Minibinder variants against a DUF5318 domain-containing protein

The target is a DUF5318 domain-containing protein from Actinomycetota.

Target sequence: MSARSRTSLRGSAHGVHTGSTYSDVVRNQRQVVDYALQRRALLAEVYSGRVGTMDVCDASPYLLRAAKFHGQSTDSSCPVCRREALAQVSWVYGDELKHVAGSARAPDELDRMAGLFGEFTVYVVEVCRSCSWNHLVQSYVLGTGETQPRSRRTAGQ

Starting binder sequence: QKKKADALDLLKKLRQLQQALFKLLQRVADYADRNSYDSASSSVIAAINRQIREAMEDFQDATREFSEIFFDQ

The predicted pose of the binder on its target:
């Protein structure tokens, strides 16, 4: 199944997945949320001076290390300093992940995890290692789909 | 106008929620790493994960509210 799509949606529908810079990294993404609108609106406030750069160039040391050692390079320049290409970090979260929750994962690891866990969430974050700009790019759910062993099975409506 | 002020306030709220989410993700990773072989740590990790889920729901609600304001303009 090919799930690569570059469509960004607005409103309650939250669109078809877009924004993965790692070609064919993840398949069967669910509940895809694209944060491009919020990013663009925030940057407009930064460029106008209503939001200071120190308020958006605030990546923690933890996030900067994740970008350095686990980040995937992109071809997009930092929108604030424009001096460095952004890195993307994929963090995972979910109750089934237990001790691996909150860790940064490479694309091949995400593919493997999607076959091992029933449900977990991926947060893709872009980071500038030069000026510490950071922003969510997208979030989505992966997993086999087996979430509740005792889910009530009601006739569909 | 008021809608522009509301949108800026929502953007700042979204930023705060994003940063809080990043802190929670770091907390669970740090706790799991320090306590990965202790069965008691599973319940603490589960509690932090519940906080992450709640924070993400708040973030998604704010995202939806922002989108509604933005596209109504």
């Amino acid at each position: 199944m090919s799930a690569r799509s570059r469509t960004s949606l607005r409103g309650s529908a939250h669109g078809v997945h877009t924004g993965s810079t790692y070609s064919d990294v993840v398949r069967n993404q669910r509940q895809v949320v694209d944060y491009a609108l919020q990013r663009r609106a925030l940057l407009a406030e930064v460029y106008s001076g209503r939001v200071g750069t120190m308020d958006v160039c605030d990546a923690s040391p933890y996030l900067l290390r994740a970008a350095k050692f686990h980040g995937q390079s992109t071809d997009s320049s930092c929108p604030v300093c424009r001096r460095e290409a952004l890195a993307q970090v994929s963090w995972v979260y979910g109750d089934e992940l237990k001790h691996v929750a909150g860790s940064a994962r490479a694309p091949d690891e995400l593919d493997r995890m999607a076959g091992l866990f029933g449900e977990f969430t991926v947060y893709v974050v872009e980071v500038c290692r030069s000026c510490s700009w950071n922003h969510l790019v997208q979030s989505y759910v992966l997993g086999t789909g087996e979430t509740q062993p005792r889910s009530r099975r009601t006739a569909g409506q | 106008q008021k809608k522009k002020a509301d949108a800026l306030d929502l953007l700042k709220k979204l930023r705060q929620l994003q940063q809080a989410l990043f802190k929670l993700l770091q907390r669970v990773a740090d706790y799991a790493d320090r306590n990965s072989y202790d069965s008691a740590s599973s319940s603490v990790i589960a509690a932090i994960n519940r906080q992450i889920r709640e924070a993400m729901e708040d973030f998604q609600d704010a995202t939806r509210e922002f989108s509604e304001i933005f596209f109504d303009q």

All structures here are predicted, and the binding outcomes are computed from them rather than measured.

1. Note that Leu25Pro is expected to weaken the complex with the target. In the starting design, our first baseline, Leu25 sits in the binder's first helix and rests against target Trp91 and Gly102. With proline, the binder cannot be placed reliably. Proline lacks a backbone NH, so it probably distorts the helix as well as removing a hydrophobic contact.

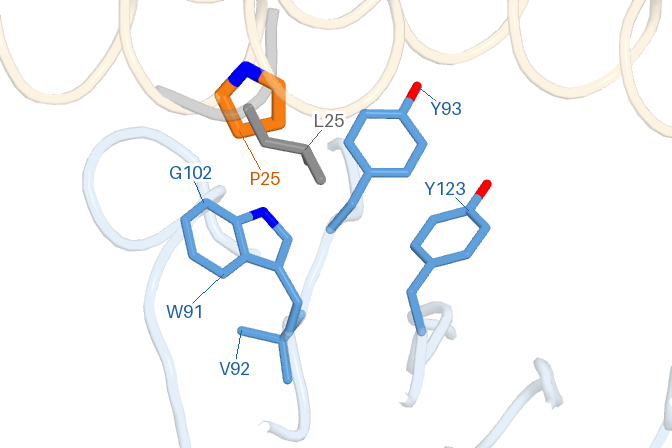
Leu25Pro near target Trp91, Tyr93 and Gly102, with the old side chain gray, the new one orange and target residues blue. These views use one predicted model apiece and draw its polar contacts as dashes; a bond that most other predictions lack is treated as absent in the text.

2. With Asn49Lys, the binder likely ranks far above the baseline. Asn49, in the second helix, touches target Tyr93 and makes a backbone hydrogen bond with it. Lysine instead reaches target Asp95 and forms a salt bridge. Pairing a long, positive side chain with that loop carboxylate plausibly explains the gain, although a few contacts also shift elsewhere. This variant becomes the baseline.

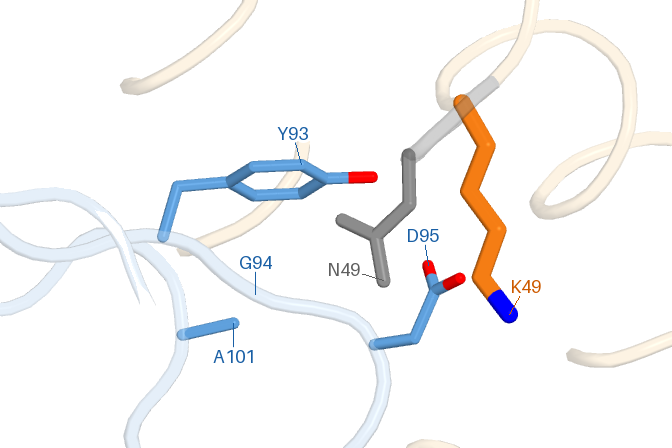
Asn49Lys beside target Tyr93 and Asp95.

3. Carrying Phe22Tyr, the binder is predicted to attach far less firmly. Phe22, in the first helix, nestles among target Leu63, Trp91, Val125 and Leu136. Tyrosine keeps Leu63 and Val125 but loses the other two. Its hydroxyl is probably a poor fit for such a greasy pocket, where burying a polar group is costly. The baseline keeps Phe22.

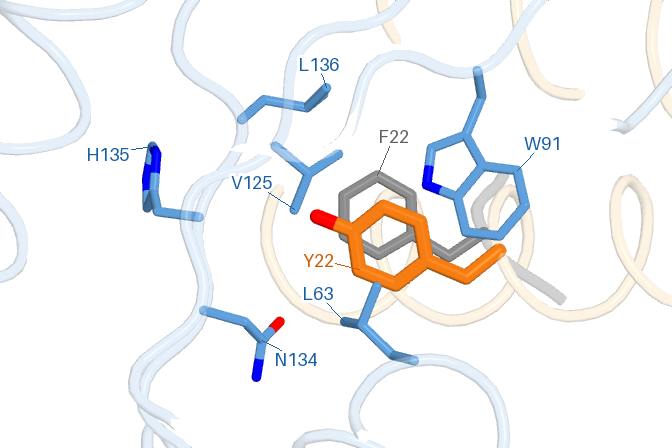
Phe22Tyr among target Leu63, Trp91, Val125 and Leu136.

4. The predicted affinity of the Gln19Glu, Phe22Ile, Ile52Gln and Phe66Ile variant falls sharply, and no dependable complex emerges. Glu19 puts a negative charge near target Asp58, Ile22 removes the pocket's aromatic ring, and Gln52 makes a hydrophobic contact with target Tyr93 polar. Ile66 shrinks the side chain covering target Leu37, Gln38 and Ala41. Any of these could hurt, and none is kept.

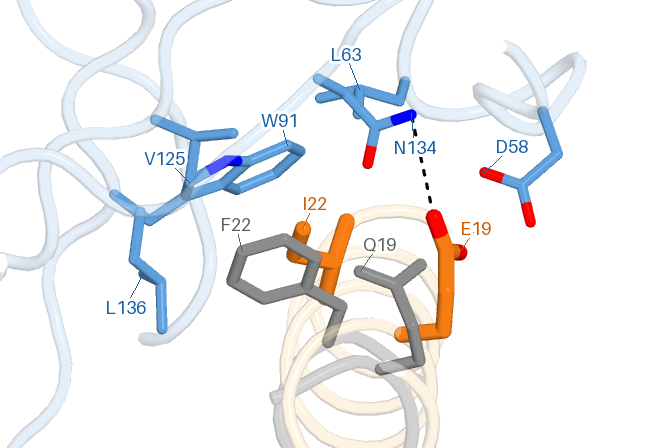
Phe22Ile and Gln19Glu near target Asp58, Trp91, Asn134 and Leu136.

5. With Ile52Ala in place, the binder appears in the model to underperform the baseline. Both residues touch target Tyr93 from the second helix, but a methyl group offers the ring much less surface. Contacts also rearrange elsewhere, with binder Ala29 losing target Tyr62 and binder Tyr37 losing target Lys98. Ile52 stays.

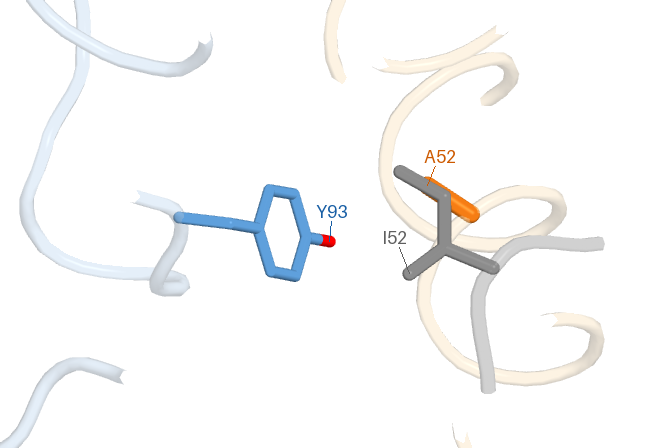
Ile52Ala next to target Tyr93.

6. Against the target, the Leu14Tyr, Ala29Glu, Tyr37His and Ile52Leu variant is predicted to perform far worse than the baseline. Tyr14 adds target Tyr35 and His135 to its contact with Gln38. Glu29 hydrogen bonds to target Tyr62, and Leu52 still meets target Tyr93. However, His37 in the binder's loop lets go of target Lys98, and binder Phe22 loses target Trp91. The cause can't be isolated, but added contacts evidently guarantee nothing. The set is dropped.

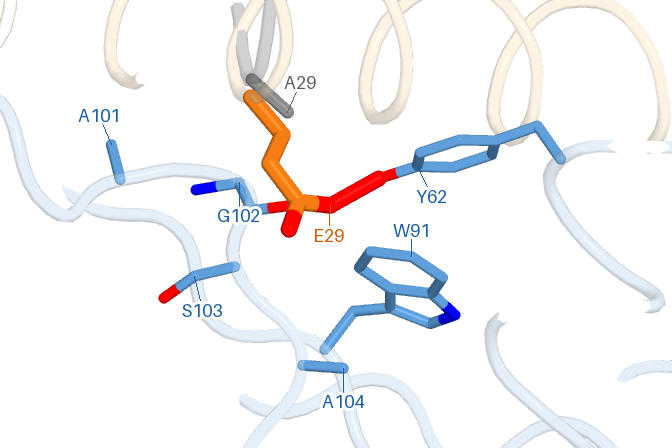
Ala29Glu near target Tyr62, Gly102 and Ser103.

7. Ser67Glu is expected to leave the strength of the complex about unchanged. This second-helix position only grazes target Leu37 with either side chain, so the new charge probably points mostly into solvent. The baseline stays as it is.

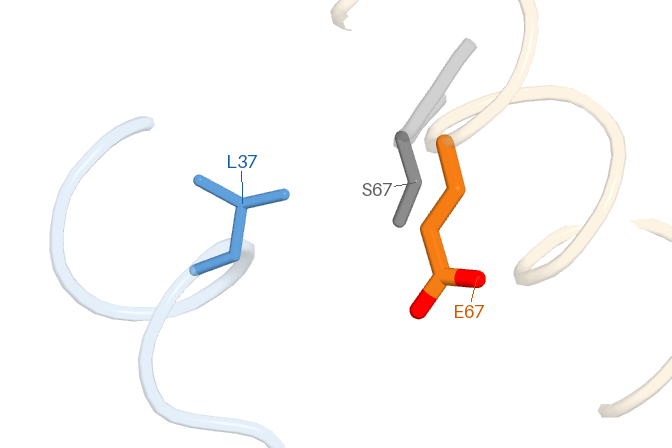
Ser67Glu near target Leu37.

8. With Lys4Arg, the binder likely ranks alongside the baseline. Lys4, near the start of the first helix, lies close to the like charge of target Arg50. Arginine is also positive and makes no lasting target contact, so little seems to be gained or lost. Lys4 stays.

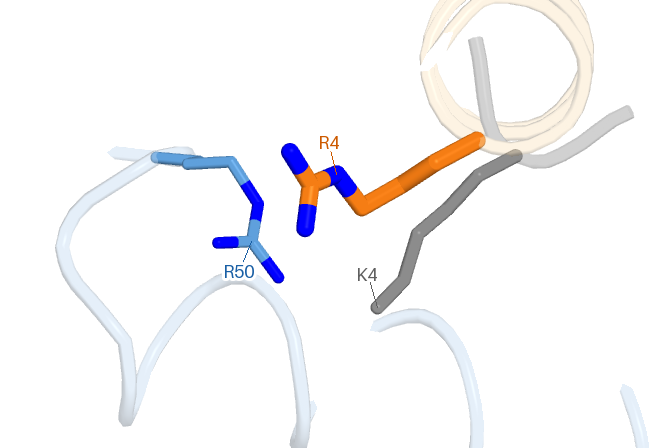
Lys4Arg near target Arg50.

9. Carrying Leu8Ile, Leu11Ala, Gln26Lys and Tyr37His, the binder is expected to attach far less firmly, and its position becomes uncertain. In the baseline, Leu8 meets target Glu45 and Arg50, while Leu11 covers target Ala41 and Leu42. Gln26 hydrogen bonds to target Ser60, and Tyr37 leans on target Lys98. Trimming Leu11 sacrifices hydrophobic surface, but the blame could lie anywhere in the set, which is discarded.

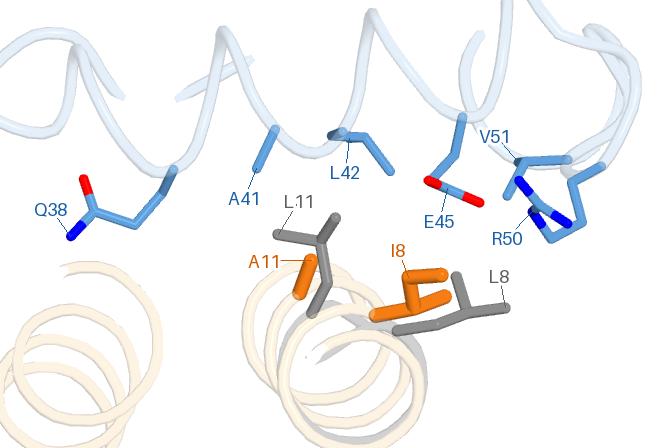
Leu8Ile and Leu11Ala near target Ala41, Leu42, Glu45 and Arg50.

10. The Leu25Tyr variant's computed affinity for the target drops steeply. Leu25 in the current baseline fits between target Trp91, Tyr93 and Tyr123. With tyrosine the binder docks differently, and the ring touches Tyr93 and Gly102 instead. The space among those aromatics probably suits a compact aliphatic group better than a long, rigid ring. Leu25 stays.

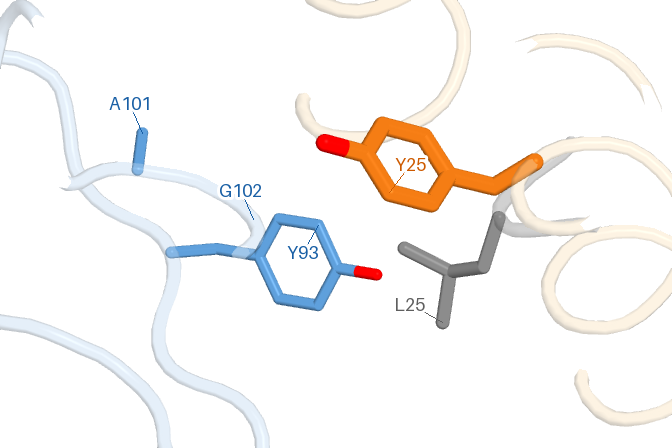
Leu25Tyr near target Tyr93, Ala101 and Gly102, with the two binders superimposed.

11. With Gln18Leu, Phe22Leu, Ala32Leu and Phe70Leu in place, the binder is modelled to fall far short of the baseline, with no trustworthy docking. Leucine cannot reproduce the hydrogen bond from Gln18 to the backbone of target Leu136. It also replaces the rings in the Phe22 pocket and against target Leu37, and adds bulk beside target His99. These effects can't be separated, and none of the mutations carries forward.

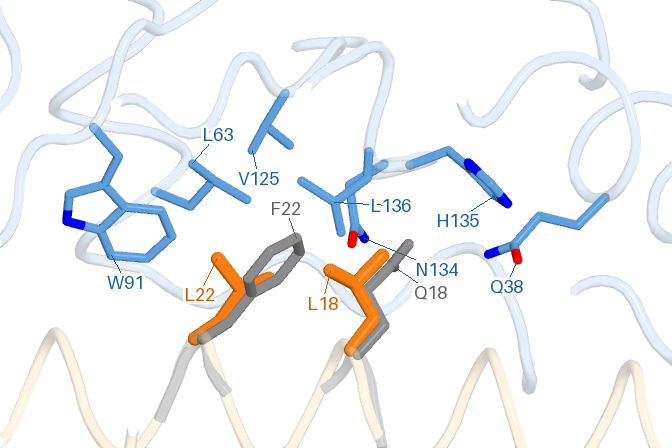
Phe22Leu and Gln18Leu near target Trp91, His135 and Leu136, with the variant overlaid on the baseline.

12. The Arg15Lys, Gln18Leu, Val28Phe and Phe66Trp variant is predicted to perform far worse than the baseline, and it finds no convincing binding mode. Arg15, in the first helix, forms a salt bridge with target Asp58 and hydrogen bonds to the backbones of target Val56 and Asn134. Lysine keeps the charge but has fewer donors. Leu18 again removes a hydrogen bonding group, while Phe28 and Trp66 may crowd target Ala101 and Ala41, respectively. No culprit is isolated, and the baseline stands.

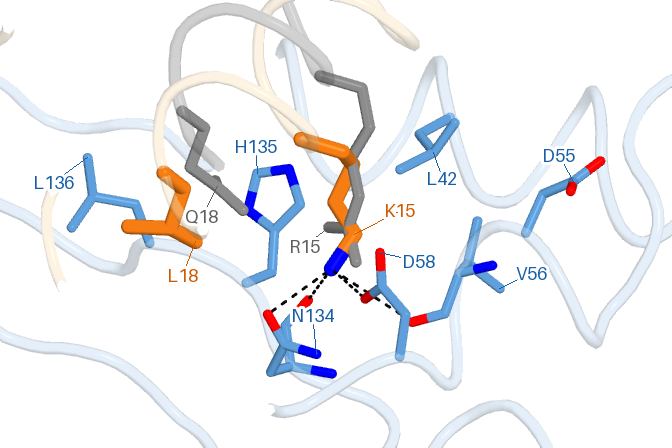
Arg15Lys and Gln18Leu near target Val56, Asp58, Asn134 and Leu136.

13. Note that Gln18Ala is expected to weaken the complex greatly. Gln18 lies along target His135 and Leu136 and hydrogen bonds to the Leu136 backbone. Alanine loses all of this and touches target Tyr35 in a different binding arrangement. The amide probably helps position the first helix, which would also fit the poor showing of both variants containing Leu18. Gln18 stays.

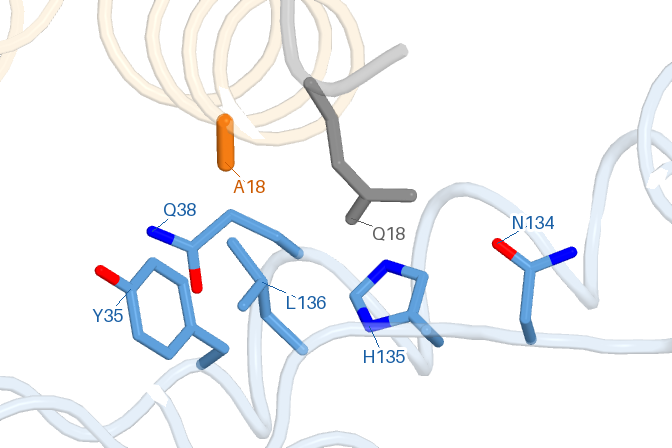
Gln18Ala near target Tyr35, His135 and Leu136.

14. With Arg15Lys, Gln19Asn, Gln26Phe and Val28Leu, the binder likely ranks level with the baseline. Lys15 keeps the salt bridge to target Asp58 and hydrogen bonds to target Asn134, and Asn19 hydrogen bonds to Asp58. Phe26 trades the bond to target Ser60 for contacts with target Leu63 and Trp91, while Leu28 adds target Tyr93. Binder Phe22 loses Trp91, so gains and losses may cancel. Lysine is thus workable at 15 in this setting, but the baseline is unchanged.

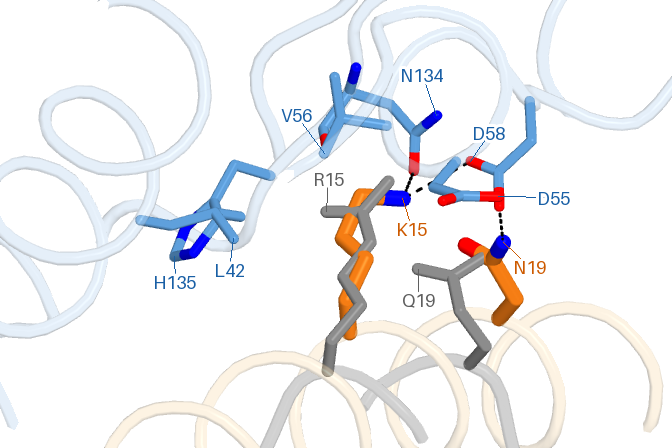
Arg15Lys and Gln19Asn near target Val56, Asp58 and Asn134.

15. Carrying Phe22Tyr, Leu25Val, Asn35Gln and Lys49Tyr, the binder is predicted to hold on far less firmly. Tyr22 again loses target Trp91 and Leu136. Val25 keeps Trp91 and gains target Tyr62, but loses target Tyr93 and Tyr123. Tyr49 touches Tyr93 and gives up the salt bridge with target Asp95, while loop position 35 has no stable contact either way. Phe22Tyr was costly alone, and the others may add to that. None is kept.

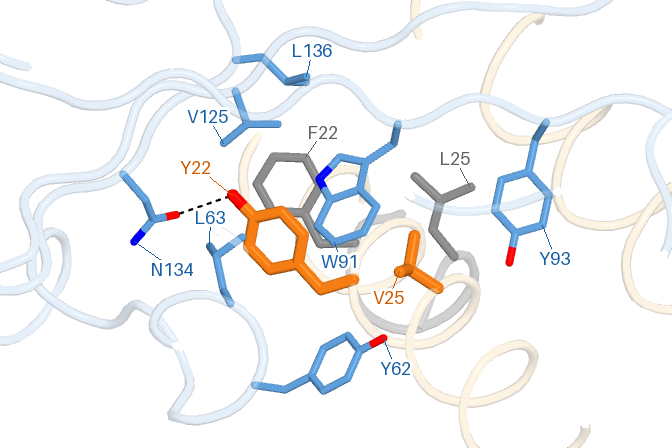
Phe22Tyr and Leu25Val near target Tyr62, Leu63, Trp91 and Tyr93.

16. The modelled affinity of the Ala29His, Ala32Phe, Met56Arg and Ser67Glu variant increases. In the first helix, His29 keeps target Tyr62 and Gly102 and adds Ser103, while Phe32 extends from target His99 to Lys98. In the second, Arg56 replaces methionine's nonpolar contact with target Tyr123 with hydrogen bonds to Thr121 and Tyr123. Glu67 still only skims target Leu37 and made little difference alone. The gain therefore probably comes from the other three, in unknown shares. All four enter the baseline.

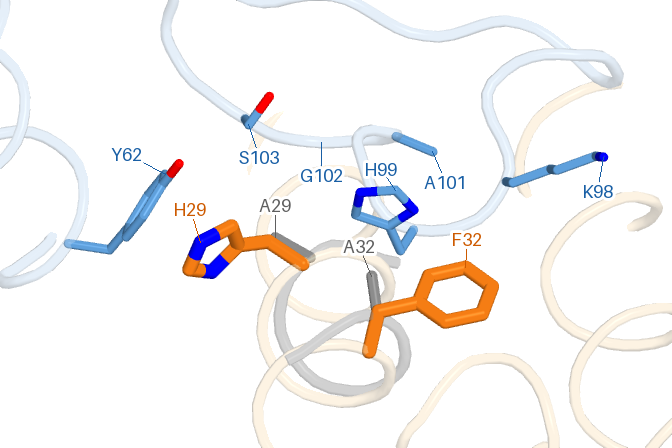
Ala29His and Ala32Phe near target Tyr62, Lys98, His99 and Ser103.

17. With Gln19Val, Ile52Val, Arg56Pro and Phe59Tyr in place, the binder appears to trail far behind the baseline, and the prediction cannot settle on a complex. Val19 cannot make glutamine's hydrogen bond to target Asn134, and Val52 offers target Tyr93 less surface. Tyr59 brings a hydroxyl toward target Tyr35 and Leu136. Pro56 removes arginine's hydrogen bonds and may kink the second helix, making it a natural but unproven suspect. The set is dropped.

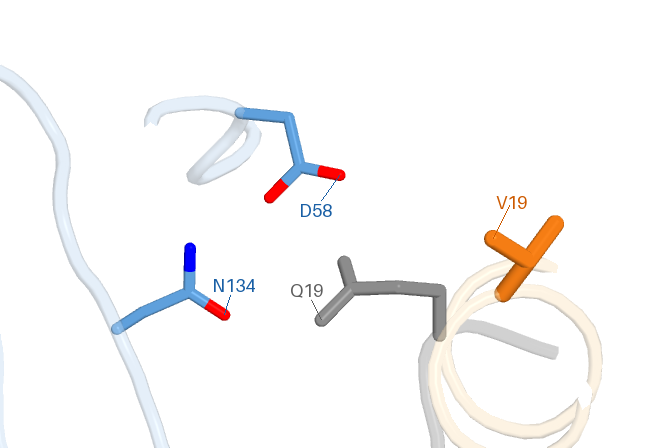
Gln19Val near target Asp58 and Asn134, with the variant overlaid on the baseline.

18. Against the target, the Arg15Glu variant is expected to perform far worse than the baseline, and its placement is unreliable. Glutamate would face the negative charge of target Asp58, and it cannot donate arginine's hydrogen bonds to the target's Val56 and Asn134 backbones. Together with the lysine tolerated in variant 14, this suggests that the site needs a positive donor. Arg15 stays.

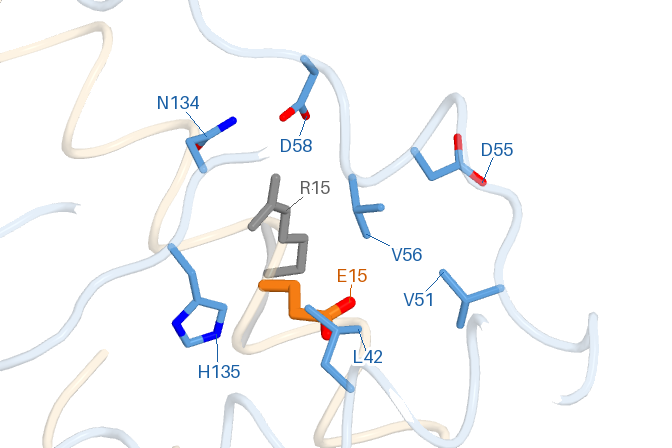
Arg15Glu near target Val56, Asp58 and Asn134, with the variant overlaid on the baseline.

19. Phe22Tyr, now on the updated baseline, is expected to weaken the complex. Tyrosine keeps target Leu63, Val125 and Leu136 but again loses Trp91, and binder Gln26 loses its hydrogen bond to target Ser60. The penalty is milder than in variant 3, perhaps because the Leu136 contact survives. The pocket still seems to prefer a ring without a hydroxyl, and Phe22 stays.

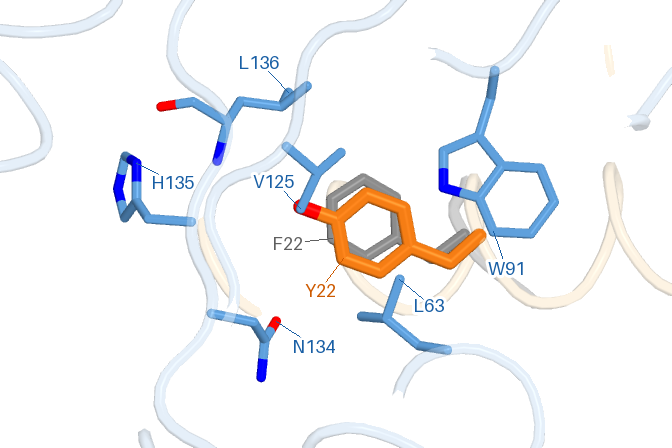
Phe22Tyr among target Leu63, Trp91, Val125 and Leu136.

The best design overall is variant 16, which combines Ala29His, Ala32Phe, Asn49Lys, Met56Arg and Ser67Glu. It has a confidently modelled interface and is predicted to bind far better than the starting design.

Final binder sequence: QKKKADALDLLKKLRQLQQALFKLLQRVHDYFDRNSYDSASSSVIAAIKRQIREAREDFQDATREFEEIFFDQ

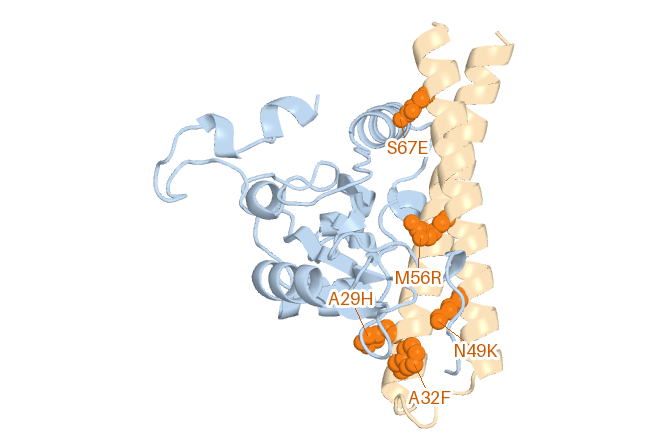
The whole final complex, with the target pale blue, the binder pale orange and the side chains that differ from the start as orange spheres.

So what does this target want? The predictions favor a first helix with a positive residue at 15 for target Asp58, and glutamine at 18 for the backbone of target Leu136. They favor phenylalanine at 22 in the pocket formed by target Leu63, Trp91, Val125 and Leu136, and leucine at 25 among target Trp91, Tyr93 and Tyr123.

On the second helix, they favor isoleucine over alanine at 52, against target Tyr93, and lysine at 49, beside target Asp95. The final model retains that lysine's contact, though not a clear salt bridge. His29, Phe32 and Arg56 are favored as a group. Binder Leu8, Leu11, Phe59, Phe66 and Phe70 supply further hydrophobic contacts but were never changed alone, while peripheral positions 4 and 67 tolerate the swaps tried.

The predictions argue against a negative charge at 15, a hydroxyl on the ring at 22, proline or tyrosine at 25, and cutting 18 or 52 back to alanine.